Sequence changes in a minibinder against a Methylobacillus protein

The target was the phosphatase-like domain-containing beta-lactamase hydrolase-like protein from Methylobacillus.

Target sequence: MTLTTNTFSDKFSSCPQLTVEQVADAAAAGFKTIINNRPDGEGGAEQPRSEDIRQAAEAHGLRYVHIPVVPGQMTPAQVEELAALLPSLPTPILGFCKLGTRAVNIYQQALARSPQS

Starting binder: HFKMDKEFWDKMEEAIAKFLQKGGSNKEFRKMLERDFKKIFKKMGGSDKKDYKKNLKKVLKIYYHPQ

Predicted complex (target, then binder):
């Protein structure tokens, strides 16, 4: 199975919704952390649940973070939550939501609150 | 008339995702945001100049983070 990502930096890439099987591909590609920015249930019954992605990530030794963001409704508290976690999250990080847009957006805003390079 | 509802945000996210796949400069990204917001604003019944400027500023604040 092919994992297609959009590279933002050497520390962060984004992608559309991961399948449970694609978590193994993320680990094989060298990602150390998965961030899920998609609310459970947004895509209906076919959307993998956060818990299933978390279990797969942890089975492969990856860190897992779920900060669900509704499209257009990102809050300062969500950005602050990620900003507080970033120094402790092993890189490179793979962030996803439905299409990857929210994952890049929250990461960019969290970086602006953190003095990271 | 114009409202940044679920339809609006879904269309903006899709436009941005396509741009990210294609790639481009920060200036090109800002132009895409302005162009696609303008198109969606008009399609969804927007016509007021002050309303346009206010909502475009909000879209840029959400998505445009150069460097």
């Amino acid at each position: 199975m092919t994992l297609t990502t959009n590279t933002f930096s050497d520390k962060f890439s984004s992608c559309p919704q991961l399948t449970v099987e694609q978590v193994a591909d993320a680990a094989a590609a060298g990602f150390k952390t998965i961030i899920n920015n998609r609310p459970d249930g947004e895509g209906g019954a076919e959307q993998p649940r956060s818990e299933d992605i978390r279990q797969a990530a942890e089975a492969h030794g990856l860190r897992y973070v779920h900060i669900p963001v509704v499209p257009g409704q990102m809050t300062p508290a969500q950005v602050e939550e990620l900003a507080a976690l970033l120094p402790s999250l092993p890189t490179p990080i793979l962030g996803f939501c439905k299409l990857g847009t929210r994952a890049v957006n929250i990461y960019q805003q969290a970086l602006a609150r953190s003095p990271q390079s | 008339h114009f409202k940044m509802d679920k339809e609006f945000w879904d269309k903006m996210e899709e436009a941005i995702a396509k741009f990210l796949q294609k790639g481009g400069s920060n200036k090109e990204f800002r132009k895409m945001l302005e162009r696609d917001f303008k198109k969606i604003f008009k399609k969804m019944g927007g016509s007021d100049k002050k309303d346009y400027k206010k909502n475009l500023k909000k879209v840029l604040k959400i998505y445009y983070h150069p460097q």

All structures and outcomes here were predicted by computer, not measured.

The first step, D10A/E13D/I62L, came out far behind the starting binder in the prediction and could not be placed reliably on the target. In the binder's first helix, E13 had rested against target P71, T101 and R102, with a backbone hydrogen bond to T101 and a salt bridge to R102. Aspartate keeps the charge but may be too short for that arrangement. Binder D10 had only grazed P71, while I62, in the third helix, had made backbone hydrogen bonds with target N105 and Q109. The start remained the incumbent, the best design so far.

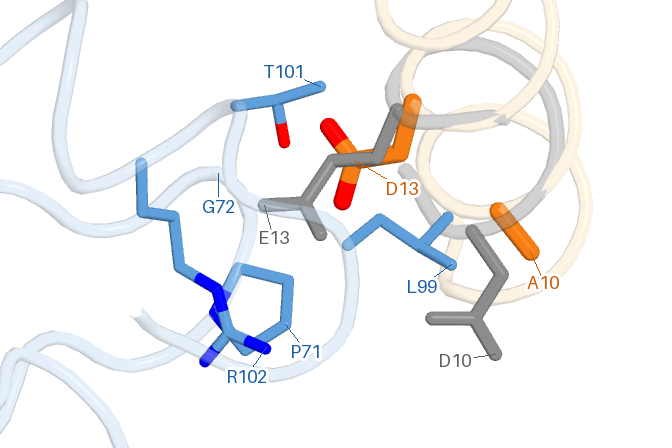
E13D and D10A near target P71, T101 and R102, with old side chains gray, new ones orange and target residues blue. These views use one predicted model apiece and draw its polar contacts as dashes; the text counts only contacts that most of the models share.

W9H/A17L fell far behind in the prediction, with no dependable binding position. Binder W9 had covered target loop residues P71 and G72, and A17 had sat against target L99. Histidine offers proline a smaller, more polar ring, and leucine may crowd a space that fitted alanine. Either could have been responsible.

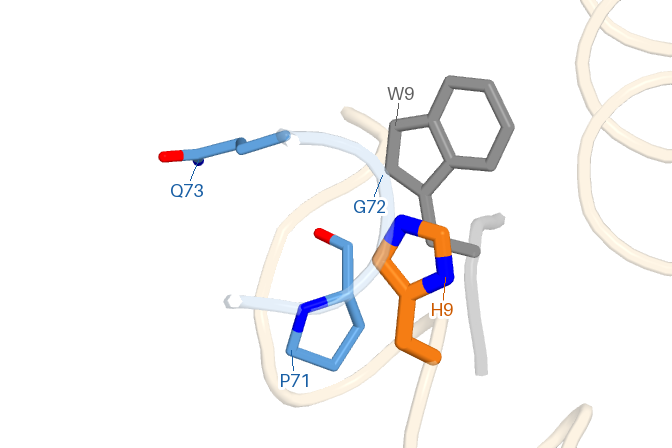
W9H beside target P71, G72 and Q73.

With E13W/Q21R/I62V, the prediction put the binder far behind and left its placement uncertain. Tryptophan at 13 removed the charge that had paired with target R102 and added considerable bulk. Binder Q21 had merely brushed target N6, and valine suits a helix less well than many residues, so the other changes may have contributed.

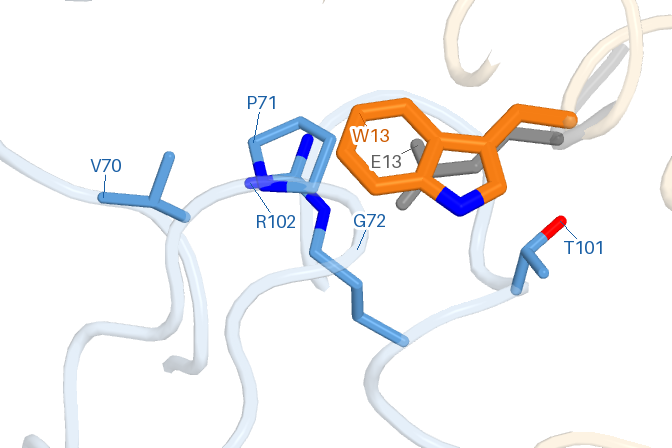
E13W, overlaid on the incumbent's pose, near target P71, T101 and R102.

E13Q/K61H/Y63K came out far behind, and no trustworthy complex was predicted. Glutamine has nearly the shape of glutamate but cannot form a salt bridge with target R102. In the binder's third helix, lysine replaced the Y63 ring that had leaned on target N105, while K61 had made no lasting contact. The losses at 13 and 63 were the likelier causes.

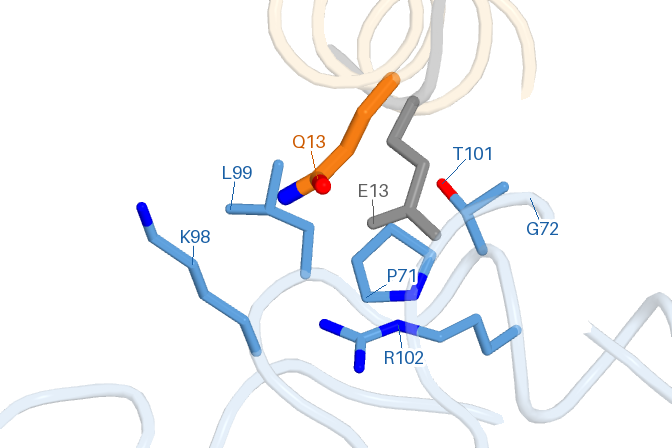
E13Q, overlaid on the incumbent's pose, near target P71, T101 and R102.

The prediction for E14V/L20D landed far behind the incumbent, without a settled interface. Binder L20 had lain against target V104, and burying a charged aspartate beside valine is generally costly. That seemed the more likely problem, since binder E14 had only skimmed target L99.

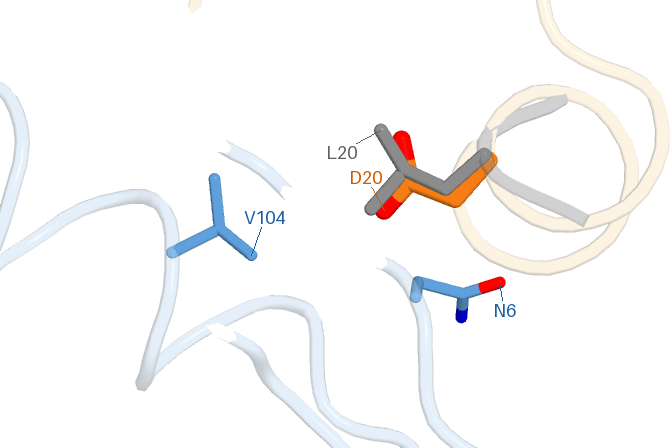
L20D, overlaid on the incumbent's pose, near target N6 and V104.

D10S/A17G/Y63N trailed far behind in the prediction and had no reliable placement. Glycine removed the methyl group facing target L99, and asparagine removed the ring beside target N105. Serine and glycine also tend to loosen helices, so both contact area and the stability of the first helix may have suffered.

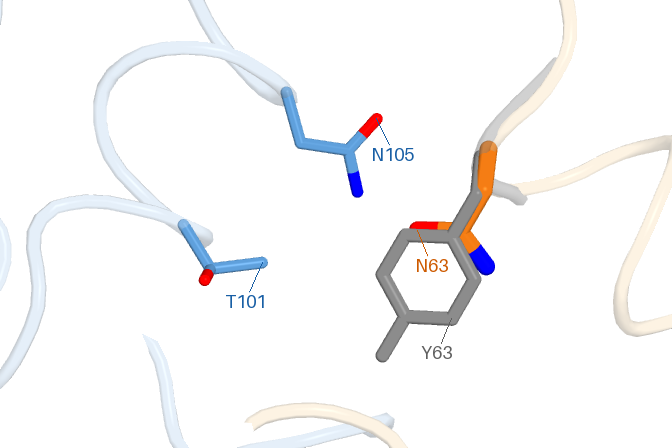
Y63N, overlaid on the incumbent's pose, near target T101 and N105.

Next, E13Q/I16L/L20H came out far behind, its predicted position unresolved. The charge facing target R102 was gone again. Leucine altered the branching of binder I16, which had nestled against target T101, and histidine put a ring beside target V104. Their separate effects could not be read from this step.

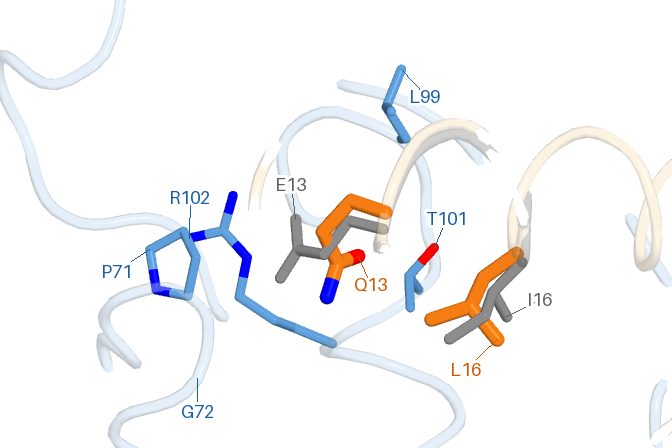
E13Q and I16L, overlaid on the incumbent's pose, near target L99, T101 and R102.

For D10S/E14D/A17P, the predicted outcome was far behind, with no convincing complex. Binder D10 and E14 had made only glancing contacts, but A17 had met target L99 from within the first helix. Proline lacks the backbone NH that a helix needs and probably distorted this stretch. The start was still the incumbent.

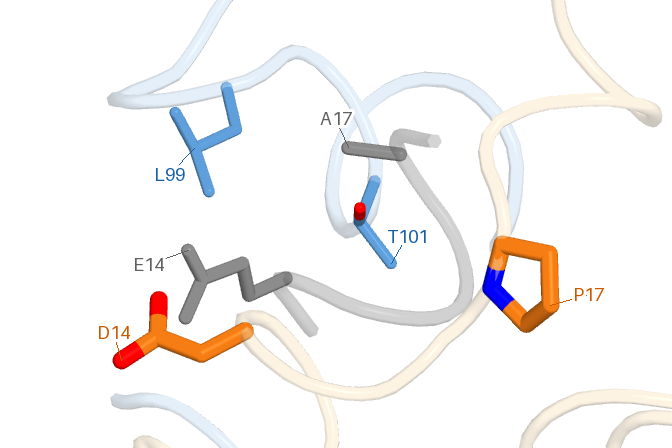
A17P and E14D, overlaid on the incumbent's pose, near target L99 and T101.

W9Y/D51E came out ahead in the prediction, and both changes were carried forward. Binder Y9 covered target P71 and G72 as tryptophan had, consistent with the tendency of aromatic rings to stack against proline. Binder E14 also settled more firmly against target L99. Position 51, in the third helix, had no persistent target contact before or after, though glutamate generally favors helices more than aspartate does. The contacts did not reveal which change mattered.

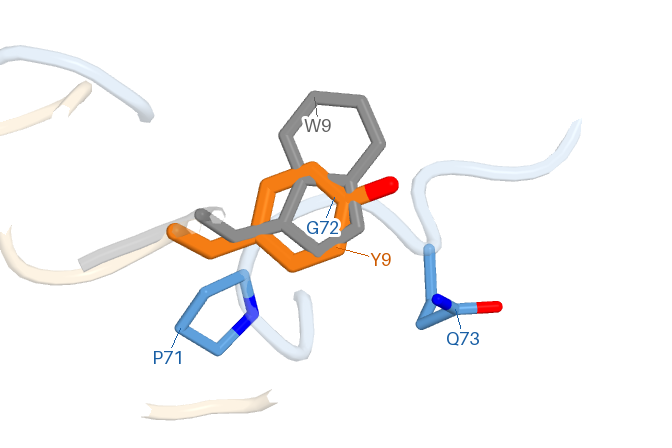
W9Y beside target P71, G72 and Q73.

L20H/Q21E/Y63W moved ahead of that design in the prediction and became the incumbent. Binder H20 kept the contact with target V104 and added one with F8, on a target strand, plausibly because a flat ring suits an aromatic neighbor. Binder W63 lay firmly against target N105, whereas Y63 had by then only brushed T101 and N105. E21, like Q21, just grazed target N6. Both rings were credible contributors, though neither was tested alone. The earlier setback that included L20H thus more likely arose from E13Q or I16L.

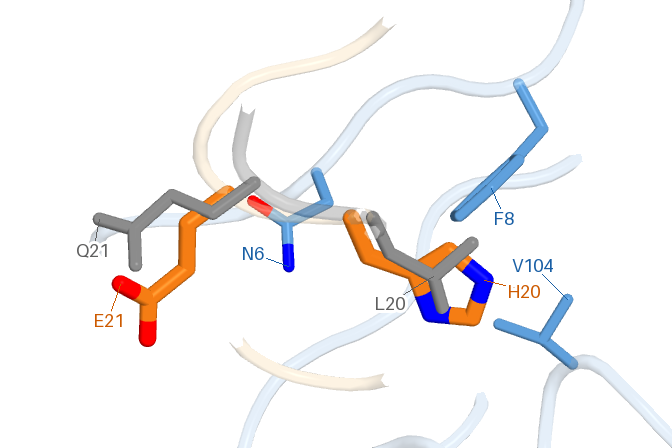
L20H and Q21E near target N6, F8 and V104.

H20Y/Q67R finished behind in the prediction. Binder Y20 still touched target F8 and V104, but the incumbent's backbone hydrogen bond between binder A17 and target T101 disappeared. The longer ring may have nudged the first helix out of position. At the binder's tail, Q67 had lightly touched target Q108 and L111, and arginine kept only the faint L111 contact.

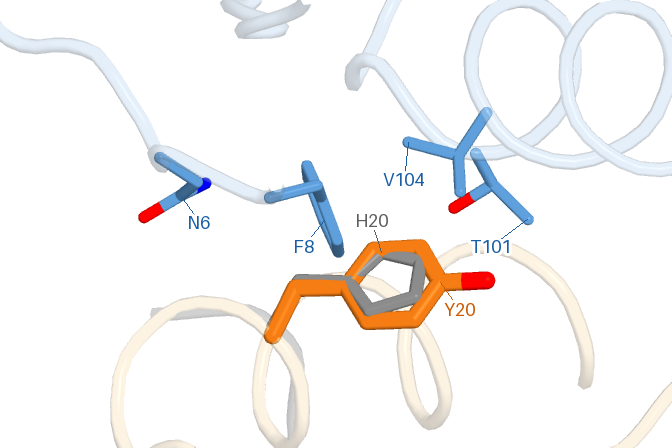
H20Y near target N6, F8, T101 and V104.

The prediction placed W63Y/H65N/Q67V behind the incumbent. Tyrosine at 63 traded the firm contact with target N105 for light touches on T101, N105 and Q108. In the binder's final loop, H65 had rested on target Q109 and hydrogen bonded to it, whereas asparagine only skimmed that helix. The bond between binder A17 and target T101 was also lost. Binder V67 gained a nonpolar contact with target L111, apparently too little to compensate.

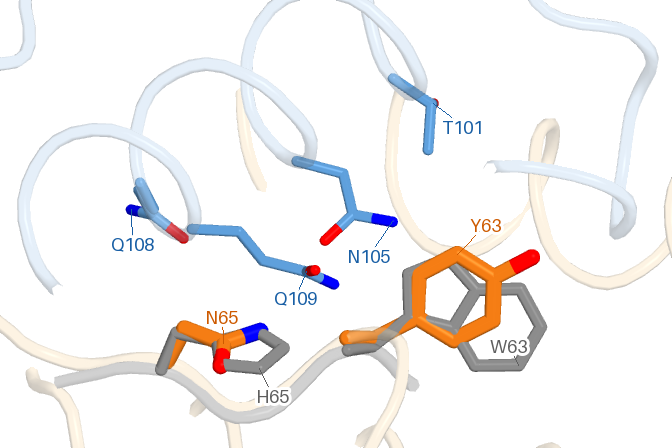
H65N and W63Y near target T101, N105, Q108 and Q109.

D10Y/E13M dropped far behind in the prediction, and its placement was unreliable. Methionine could in principle lie against target P71 and T101, but it offers R102 no opposite charge. Tyrosine at 10 also added bulk where aspartate had scarcely reached P71, so the lost salt bridge was a likely but unproven cause.

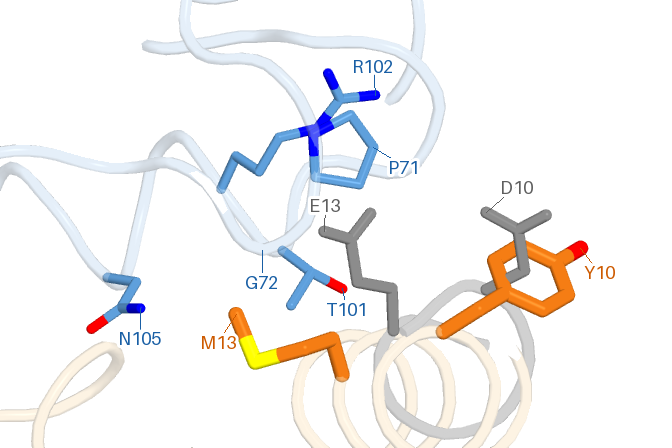
E13M and D10Y, overlaid on the incumbent's pose, near target P71, T101 and R102.

E21Y/W63F came out behind in the prediction. Binder Y21 reached well beyond glutamate's light touch on target N6, contacting T5, N6 and P16 and hydrogen bonding to the backbone of L99. Binder H65 gained contact and a backbone hydrogen bond with target Q108. However, binder H20 left target F8 for N6, and F63 only grazed target N105 and Q108. The new contacts seemingly did not repay the weakened ones at 20 and 63.

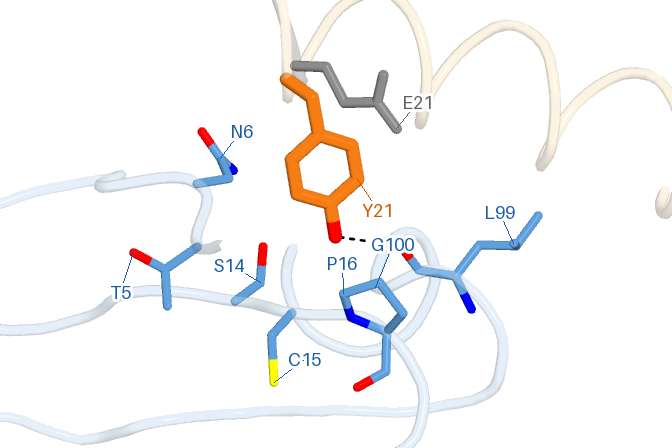
E21Y near target T5, N6, P16 and L99.

E13K/E14V/E21Q ended far behind, with no secure position predicted. Lysine put a positive charge where glutamate had paired with target R102, which should repel it. The other changes removed negative charges that had only brushed target L99 and N6, making the reversal at 13 the leading suspect.

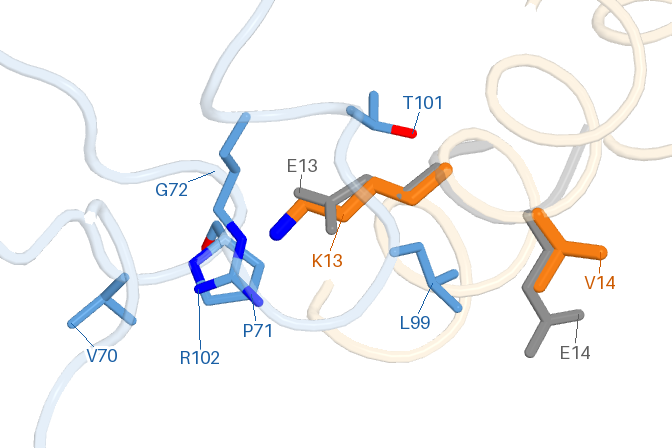
E13K and E14V, overlaid on the incumbent's pose, near target P71, L99, T101 and R102.

E14P/A17G/H65Q came out far behind in the prediction and could not be confidently positioned. Proline and glycine, about a turn apart, probably destabilized the first helix where binder A17 had met target L99 and T101. Glutamine also replaced the histidine that had bonded to target Q109. The incumbent stood.

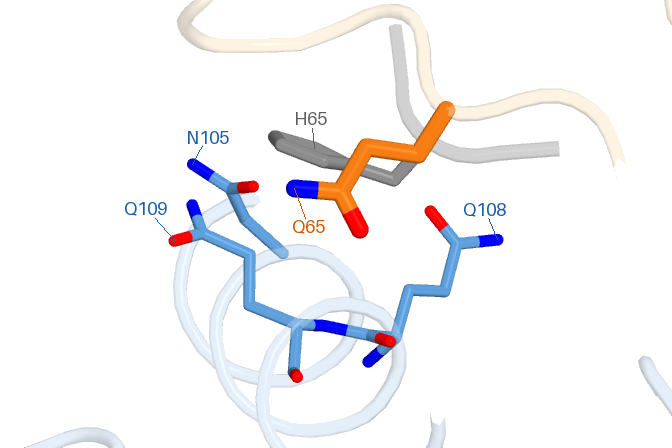
H65Q, overlaid on the incumbent's pose, near target N105, Q108 and Q109.

The best design carried W9Y/L20H/Q21E/D51E/Y63W. It came out far ahead of the start in the prediction, with a confidently modelled interface.

Final binder: HFKMDKEFYDKMEEAIAKFHEKGGSNKEFRKMLERDFKKIFKKMGGSDKKEYKKNLKKVLKIWYHPQ

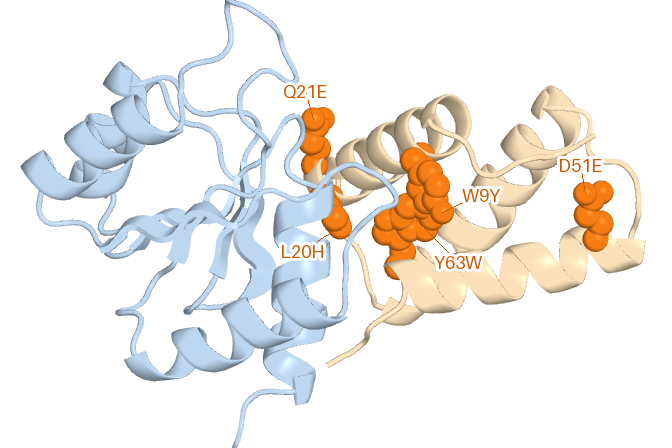
The final complex, with the target pale blue, the binder pale orange and the changed side chains as orange spheres.

Along the binder's first helix, the predictions favored tyrosine at 9 over target P71 and G72, glutamate at 13 paired with R102, isoleucine at 16 against T101, a small alanine at 17 beside L99 and T101, and histidine at 20 spanning F8 and V104. At the other end, they favored keeping I62, with its backbone hydrogen bonds to target N105 and Q109, along with a broad tryptophan at 63 against N105 and histidine at 65 bonded to Q109.

The predictions disfavored every design that replaced E13 or A17, put proline or glycine in the first helix, placed aspartate beside target V104, or lacked a ring at 63. Designs altering binder D10 or E14 also fell far behind, though always with a more central residue changed too. Since no change was tried alone, each of these preferences remained an inference from combinations.